Minibinder design against a Burkholderiales MarR family regulator

The target was a MarR family transcriptional regulator from Burkholderiales, possibly one domain of the full protein. Its site was mostly helical and mixed hydrophobic patches with charged side chains.

Target sequence: MENMKTPTDSQLMAVSAALPVLARAYRAAADKVLAGYGLSQATAWPVILAGRLGDGLRQGALAEALGIEGPSLVRLLDHLVSAGLIERREDPSDRRARTLHLTESGQALRAKLEDVLTRIRRELFKGIDADDVAACLRVFEQLTLALAQGVPMPDGLRPEPAGTRAGRDGHALERAAGEKASGKP

Starting binder, 67 residues: MSEEERKEAVDKLYTIMLIFLKQRESRSPVARIILKKLKKAKKIYEETGDDEPFWNVAEDIQYARVQ

Predicted starting complex, target first:
């Protein structure tokens, strides 16, 4: 068994800083490639996500998945409906709600976009050793488990938790971090 | 990739995604949709060895914002 080696502070900083940077860079690379194929970003992501999340998706769920507000989504949907890529239908369980459905043309476009995204991933990971990928996953799992348990803090350094605010606004803290990582395509 | 290496990758990413989605399940319709897909994909892998649905769910999390 290998002895556990303590990472240096420099290594800790490098990995922790790399996480949000890589999340943003990956999304930006996908956006750039889709644009280079002549595919509109305003068309590509709604079509991809409506297909992935399933036929009959509610508008609110698509807005969440895109990271945009409802009024912005309405404008995007009007465009997509005009382009023949998405249809709106009445939700049988709620007469004032609409469900979203990819058309045949929308499904064809989605298939093309999915192929492009697969090619991007293959290119980005080309030449990376499988053992390095496995080690990376081990680190990510350990960090995930530690974060889920709560990070211990030395006594006297931890302010009274903004837990009433963080607990009530936990989604807001999560959204802010996610929007910095994903909102800049 | 050996079968054992593939199983390890699936199991580790499953843990990561499950924890993330479960923490958001009550407030996020997107989390609920993806969590349902994740559990189905894990079961397919465990029963048949087909890991493709699992990797499709991994891409959902990569591309969809989850509140």
């Amino acid at each position: 068994m290998e002895n556990m080696k303590t990472p240096t502070d420099s290594q800790l900083m490098a990995v922790s800083a790399a996480l949000p940077v890589l999340a943003r860079a990956y999304r930006a690379a996908a956006d750039k490639v889709l644009a280079g194929y002549g595919l509109s970003q305003a068309t590509a992501w709604p079509v991809i996500l409506a297909g992935r999340l399933g036929d009959g998706l509610r508008q609110g769920a698509l807005a969440e998945a895109l990271g945009i507000e409802g009024p912005s989504l309405v404008r995007l949907l009007d465009h997509l409906v005009s382009a023949g890529l998405i249809e709106r239908r009445e939700d049988p369980s709620d007469r004032r709600a609409r469900t979203l459905h990819l058309t045949e043309s929308g499904q064809a476009l989605r298939a093309k976009l999915e192929d492009v995204l697969t090619r991007i991933r293959r290119e980005l990971f080309k030449g990376i050793d499988a053992d390095d990928v496995a080690a990376c996953l081990r680190v990510f799992e350990q960090l995930t488990l530690a974060l889920a348990q709560g990070v211990p803090m030395p006594d006297g350094l931890r302010p009274e938790p903004a837990g009433t605010r963080a607990g009530r606004d936990g989604h807001a803290l999560e959204r802010a971090a996610g929007e910095k990582a994903s909102g800049k395509p | 990739m050996s079968e054992e290496e593939r199983k390890e990758a699936v199991d580790k990413l499953y843990t990561i995604m499950l924890i993330f989605l479960k923490q958001r399940e009550s407030r996020s319709p997107v989390a609920r949709i993806i969590l349902k897909k994740l559990k189905k994909a894990k079961k397919i892998y465990e029963e048949t060895g087909d890991d493709e649905p699992f990797w499709n769910v991994a891409e959902d999390i990569q591309y969809a914002r989850v509140q």

All structures and effects described here came from computational prediction rather than measurement, and may not reflect real binding.

Binder helix 1 lay along target residues 137 to 144, helix 2 met target L53 and A65, and helix 3 faced target Y26, W45, R52 and R121, followed by a short tail. Each step edited the incumbent, the best design so far, and was compared with it.

Step 1. In I19V/N56T, binder I19 in helix 1 had packed on target T144, and the backbone of N56 in helix 3 had hydrogen-bonded to target R52. With these edits, affinity was predicted to decrease. Both contacts survived, but binder E59 stopped packing on target R121. The smaller valine or the less helix-friendly threonine may have loosened the fit.

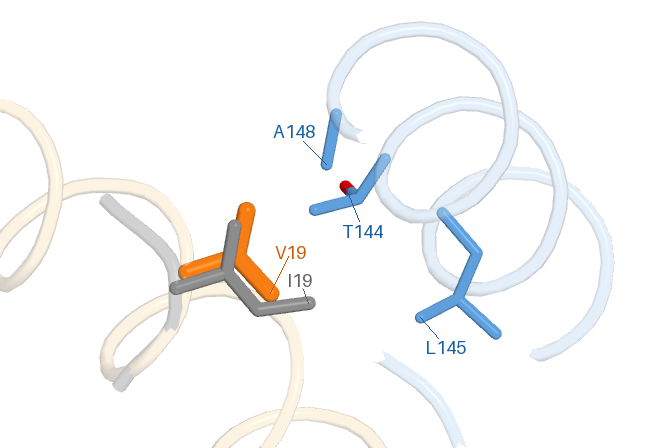
I19V near target T144, L145 and A148, with the old side chain gray, the new one orange and target residues blue. Dashes in these pictures mark polar contacts in a single prediction; the text counts only contacts that most of the models share.

Step 2. P29A/Y63L replaced a helix 2 proline that grazed target A61 and E64, and a helix 3 tyrosine that packed on target W45 and L117. Adding these edits was expected to make binding about the same. Binder A29 gained a backbone hydrogen bond to target E64, while L63 kept target W45 and traded L117 for R52. Gains and losses may have cancelled.

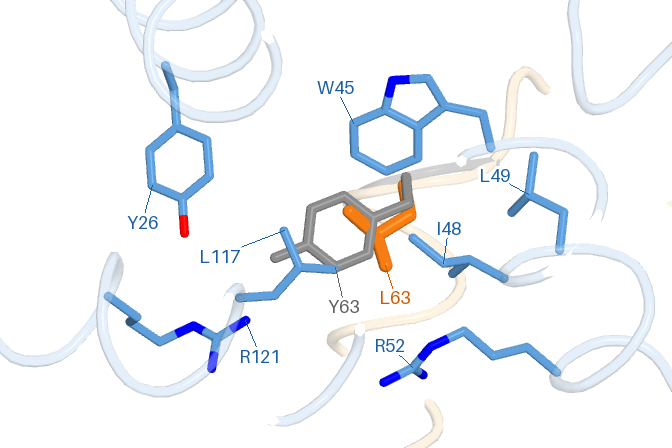
Y63L among target W45, I48, R52 and L117.

Step 3. K12R changed a helix 1 lysine that packed on target L137, R138 and E141 and formed a salt bridge with the last. The edit was modelled as roughly neutral for binding. Arginine kept those contacts and reached target P185, but its charge lay near target R138, perhaps offsetting any gain.

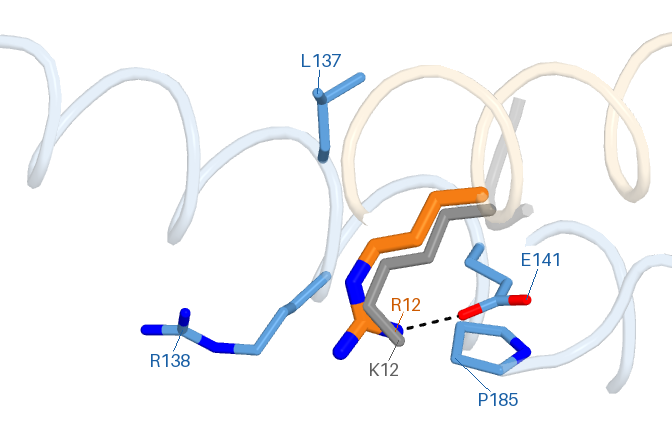
K12R with target L137, R138, E141 and P185.

Step 4. In V30H/Q67E, binder V30 in helix 2 had packed on target L53, A61, E64 and A65, and Q67 in the tail had touched target E64, with a backbone hydrogen bond. The pair greatly weakened predicted binding. No reliable pose emerged. Histidine may have crowded the valine's niche, or the new glutamate may have repelled target E64.

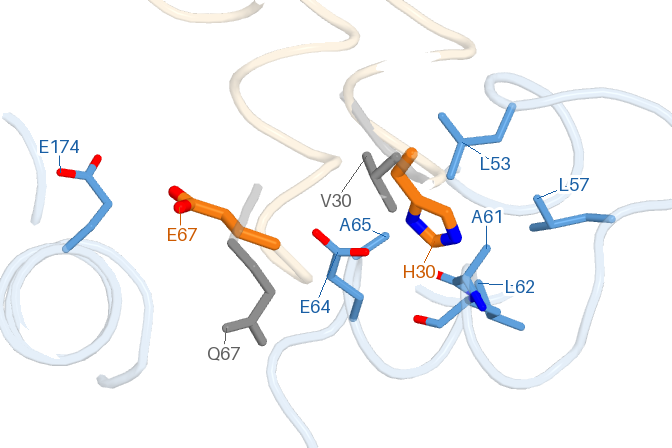
V30H/Q67E laid onto the earlier pose, near target L53, A61, E64 and A65.

Step 5. E25A/R65Y/Q67L changed a helix 1 residue without steady contacts and two tail residues. Binder R65 had packed on target A65 and G67, sharing a backbone hydrogen bond with A65, and Q67 had met target E64. Affinity was expected to fall. The pose shifted: binder L67 reached target Y26, R27 and W45, but Y65 held nothing steadily and I33 left target L53. The new packing apparently did not repay the lost anchors.

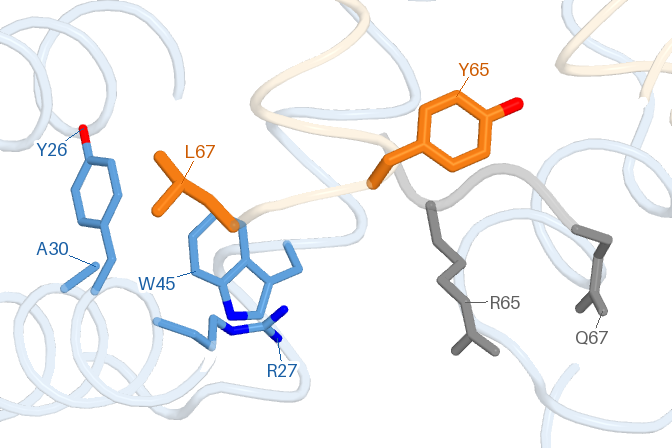
R65Y/Q67L near target Y26, R27 and W45, with the old binder laid onto the new pose.

Step 6. In R24M/Q62N/Y63K, binder R24 in helix 1 had no steady partner, while in helix 3 Q62 had hydrogen-bonded to target Y26 and Y63 had packed on target W45 and L117. These edits made predicted binding far weaker. The complex could not be modelled with confidence. Asparagine may have been too short, or lysine unsuited to a hydrophobic patch bordered by arginines.

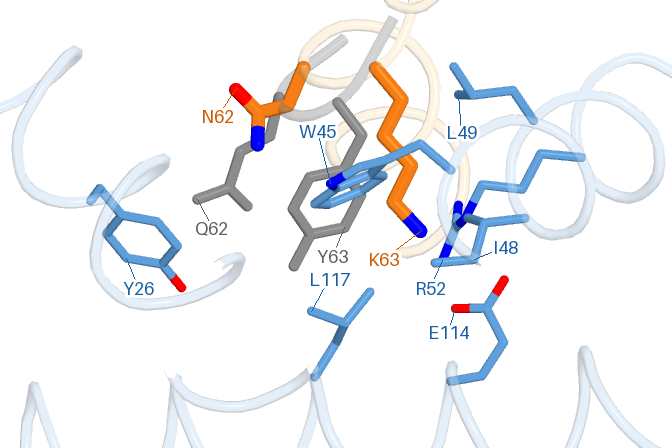
Q62N/Y63K laid onto the earlier pose, near target Y26, W45, R52 and L117.

Step 7. K12R/Q67F changed the lysine bridging to target E141 and the tail residue touching target E64. The pair was predicted to favor binding and became the incumbent. Binder R12 kept its salt bridge, and F67 had no steady contact. Elsewhere, binder R65 gained a salt bridge with target D31, and Q62 a hydrogen bond to target R121. Since K12R alone had been neutral, Q67F probably contributed, perhaps by repositioning the tail.

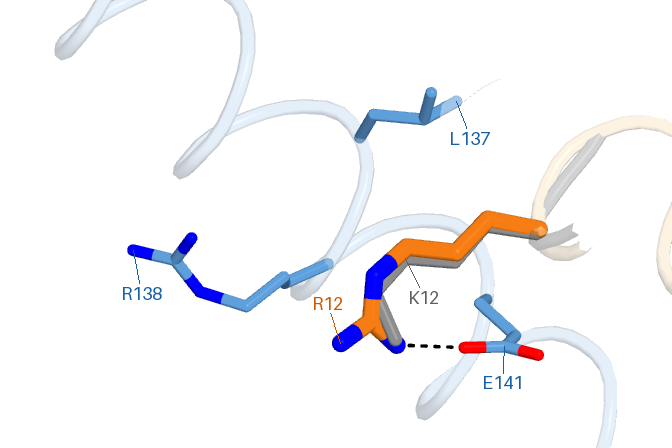
K12R with target L137, R138 and E141.

Step 8. Q62M/Y63A/R65F replaced three well-connected residues. Binder Q62 had hydrogen-bonded to target Y26 and R121, Y63 had packed on target W45, I48, R52 and L117, and R65 had touched target R27, W45, A65 and L66 and bridged to D31. The edits sharply weakened modelled binding. In a shifted pose, M62 only packed on target Y26, A63 only on target R52, and F65 on nothing steadily. Losing polar bonds and aromatic packing together was the likely cause.

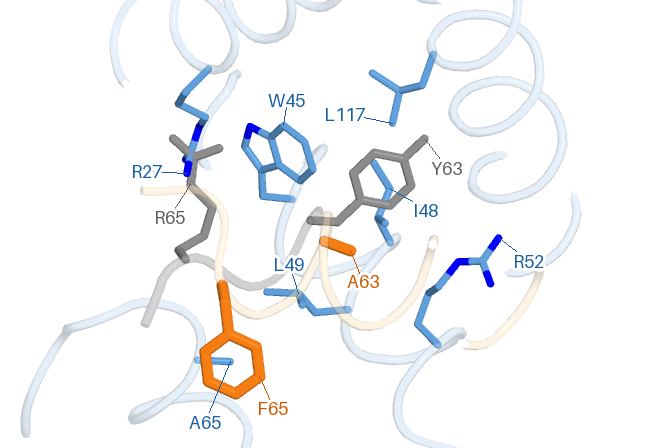
Y63A/R65F near target R27, W45, I48, R52 and L117.

Step 9. E59H replaced a helix 3 glutamate that formed salt bridges with target R52 and R121, though it lay near the like charge of target E114. Affinity was predicted to drop. Histidine packed on both arginines and hydrogen-bonded to R121, but a mostly neutral ring probably could not replace a negative charge there.

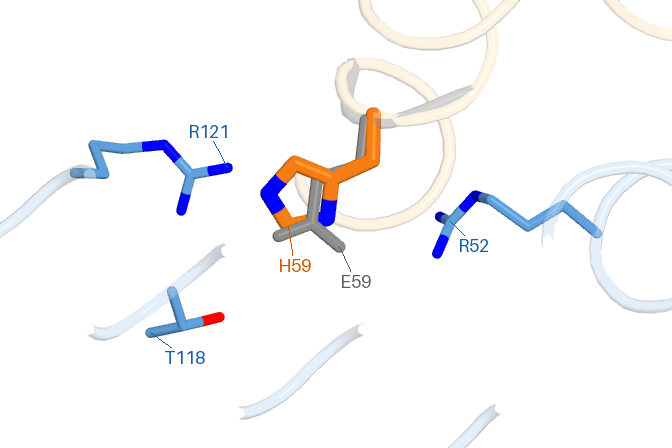
E59H with target R52, T118 and R121.

Step 10. T15L changed a helix 1 threonine that packed on target E141 and L145 and hydrogen-bonded to E141. Adding it was expected to make binding weaker. Leucine kept the packing but lost the hydrogen bond, suggesting that the hydroxyl served better than extra bulk beside a carboxylate.

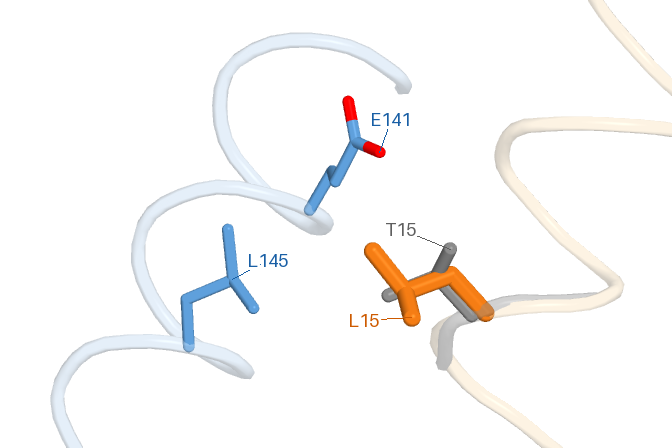
T15L with target E141 and L145.

Step 11. D60S replaced a helix 3 aspartate that formed a salt bridge with target R52. The edit was computed to be unfavorable for binding. Serine only packed on that arginine, which also lost its hydrogen bonds with binder K37 and N56 while gaining one with E59. The aspartate's charge probably helped organize this network.

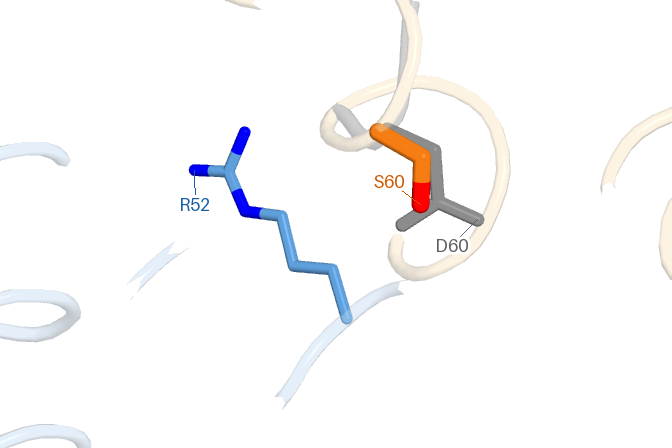
D60S beside target R52.

Step 12. E8S replaced a helix 1 glutamate that formed a salt bridge with target R138. It left predicted binding about unchanged. Serine made no steady contact, so the bridge seemed to be worth little, as is common for solvent-exposed ion pairs.

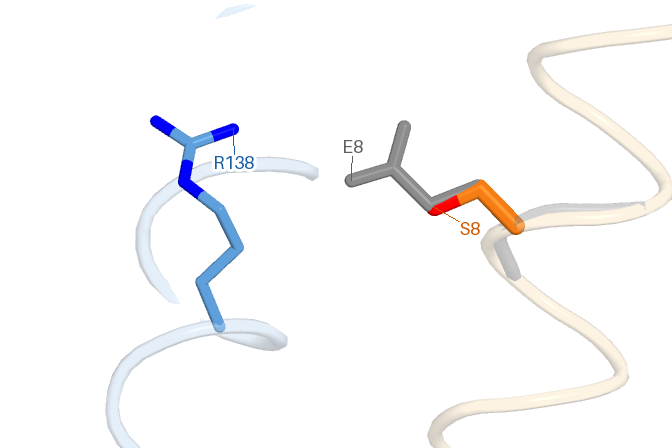
E8S beside target R138.

Step 13. R65K changed the tail arginine that bridged to target D31, packed on target R27, W45 and L66, and shared a backbone hydrogen bond with target A65. Affinity was expected to decrease. Lysine kept all of this except the packing on R27. Charge alone seemed insufficient, and arginine's broad, flat end may have fitted better.

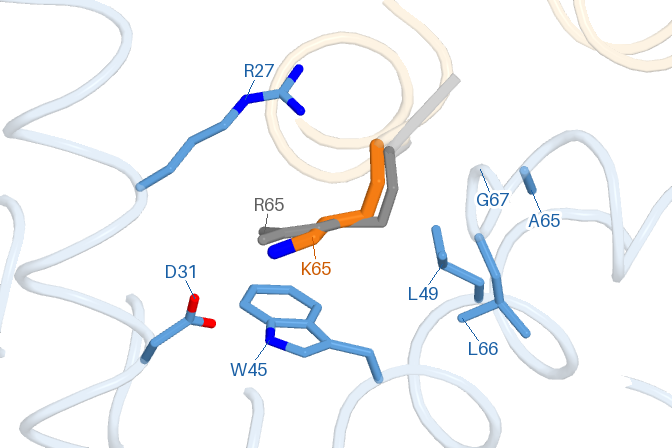
R65K among target R27, D31, W45, A65 and L66.

Step 14. A9F replaced a helix 1 alanine that only brushed target L137. Adding it was predicted to make binding tighter, and it joined the incumbent. The ring packed on target V133, A134 and L137, probably burying hydrophobic surface that alanine had left uncovered. Binder Y63 also gained a hydrogen bond to target R121.

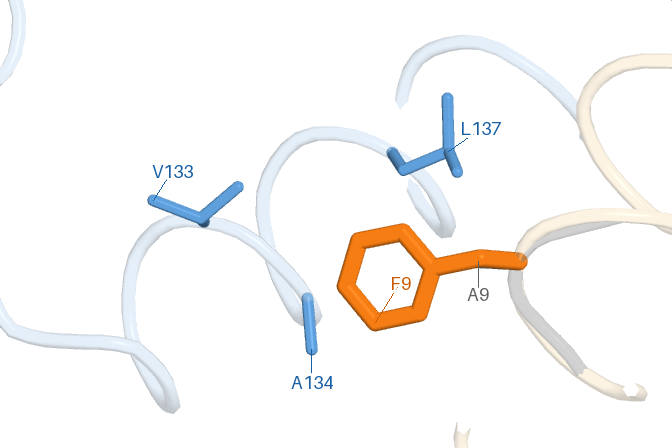
A9F with target V133, A134 and L137.

Step 15. In P29K/E46D/Q62E, binder P29 had grazed target E64, E46 in helix 2 had no steady partner, and Q62 had hydrogen-bonded to target Y26 and R121. The set was modelled as favorable for binding and was carried forward. Binder E62 kept the bond to target Y26 and formed a salt bridge with target R121. Binder K29, with the backbone NH that proline lacks, hydrogen-bonded to target E64, while D46 stayed out of contact. Either new bond could have helped, but no edit was tested alone.

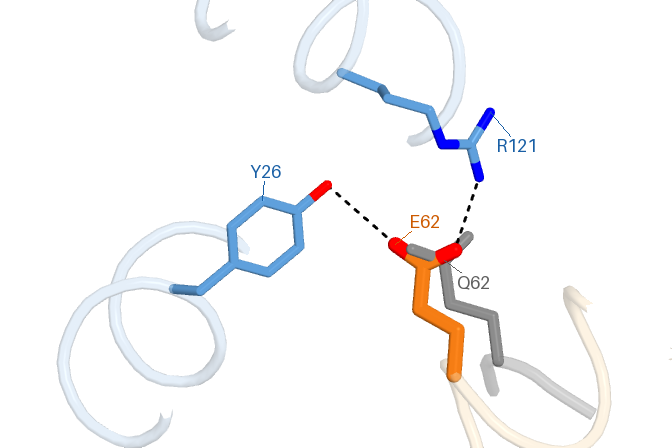
Q62E with target Y26 and R121.

Step 16. In R12Y/V66F, binder R12 had packed on target L137, R138 and E141 and bridged to E141, while V66 in the tail had packed on target E64 and A65. The pair greatly weakened predicted binding. Tyrosine kept the packing without the salt bridge, and phenylalanine stopped packing on target A65 but kept a backbone bond to it. Binder E8 also lost its bridge. The missing positive charge or the bulkier tail could have been responsible.

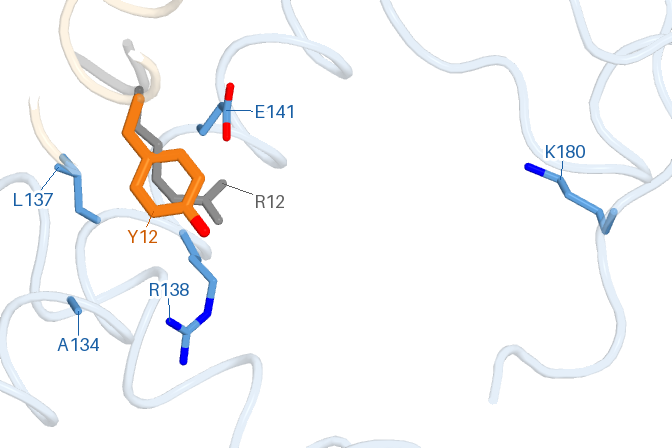
R12Y near target L137, R138 and E141.

Step 17. I16F replaced a helix 1 isoleucine that packed on target F140, E141 and T144. Affinity was predicted to fall steeply. The pose shifted, the ring touched only target T144, and binder F9 came away from target V133 and A134. Phenylalanine was probably too large for this spot and displaced the helix.

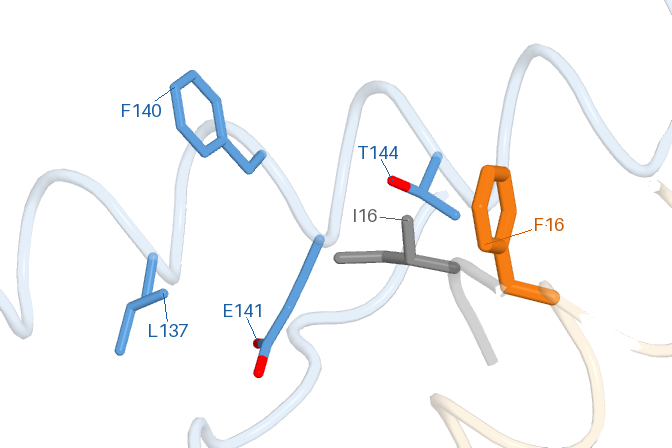
I16F near target L137, F140, E141 and T144.

The best design was that of step 15, carrying A9F/K12R/P29K/E46D/Q62E/Q67F. Its interface was modelled with confidence, and it was predicted to bind far better than the start.

Final binder: MSEEERKEFVDRLYTIMLIFLKQRESRSKVARIILKKLKKAKKIYDETGDDEPFWNVAEDIEYARVF

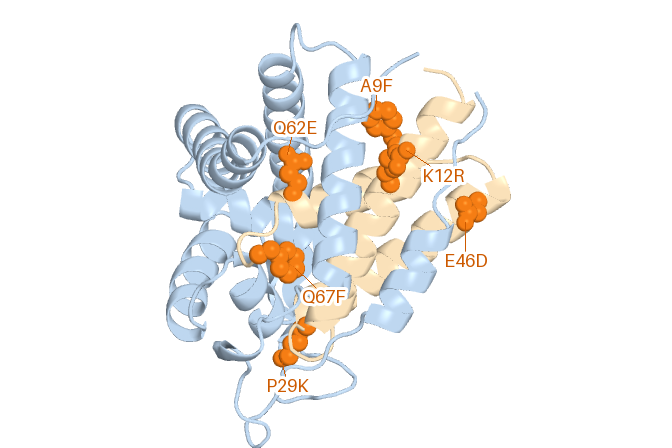
The final complex, with the target pale blue, the binder pale orange and side chains that differ from the start as orange spheres.

On binder helix 1, the predictions favored an aromatic ring at position 9 over target V133, A134 and L137, but isoleucine over such a ring at 16. Target E141 was best served by threonine at binder 15 and lysine or arginine at 12, whereas the glutamate at 8 was dispensable.

On helix 3, they favored acidic residues at 59 and 60 facing target R52 and R121, probably also at 62, and a large hydrophobic side chain at 63 against target W45. In the tail, arginine at 65 was preferred for combining packing with a salt bridge to target D31. Less certainly, valines at binder 30 and 66 suited the surface around target A65. The changes to avoid were removing the charges paired with target R52 and adding bulk where the fit was already close.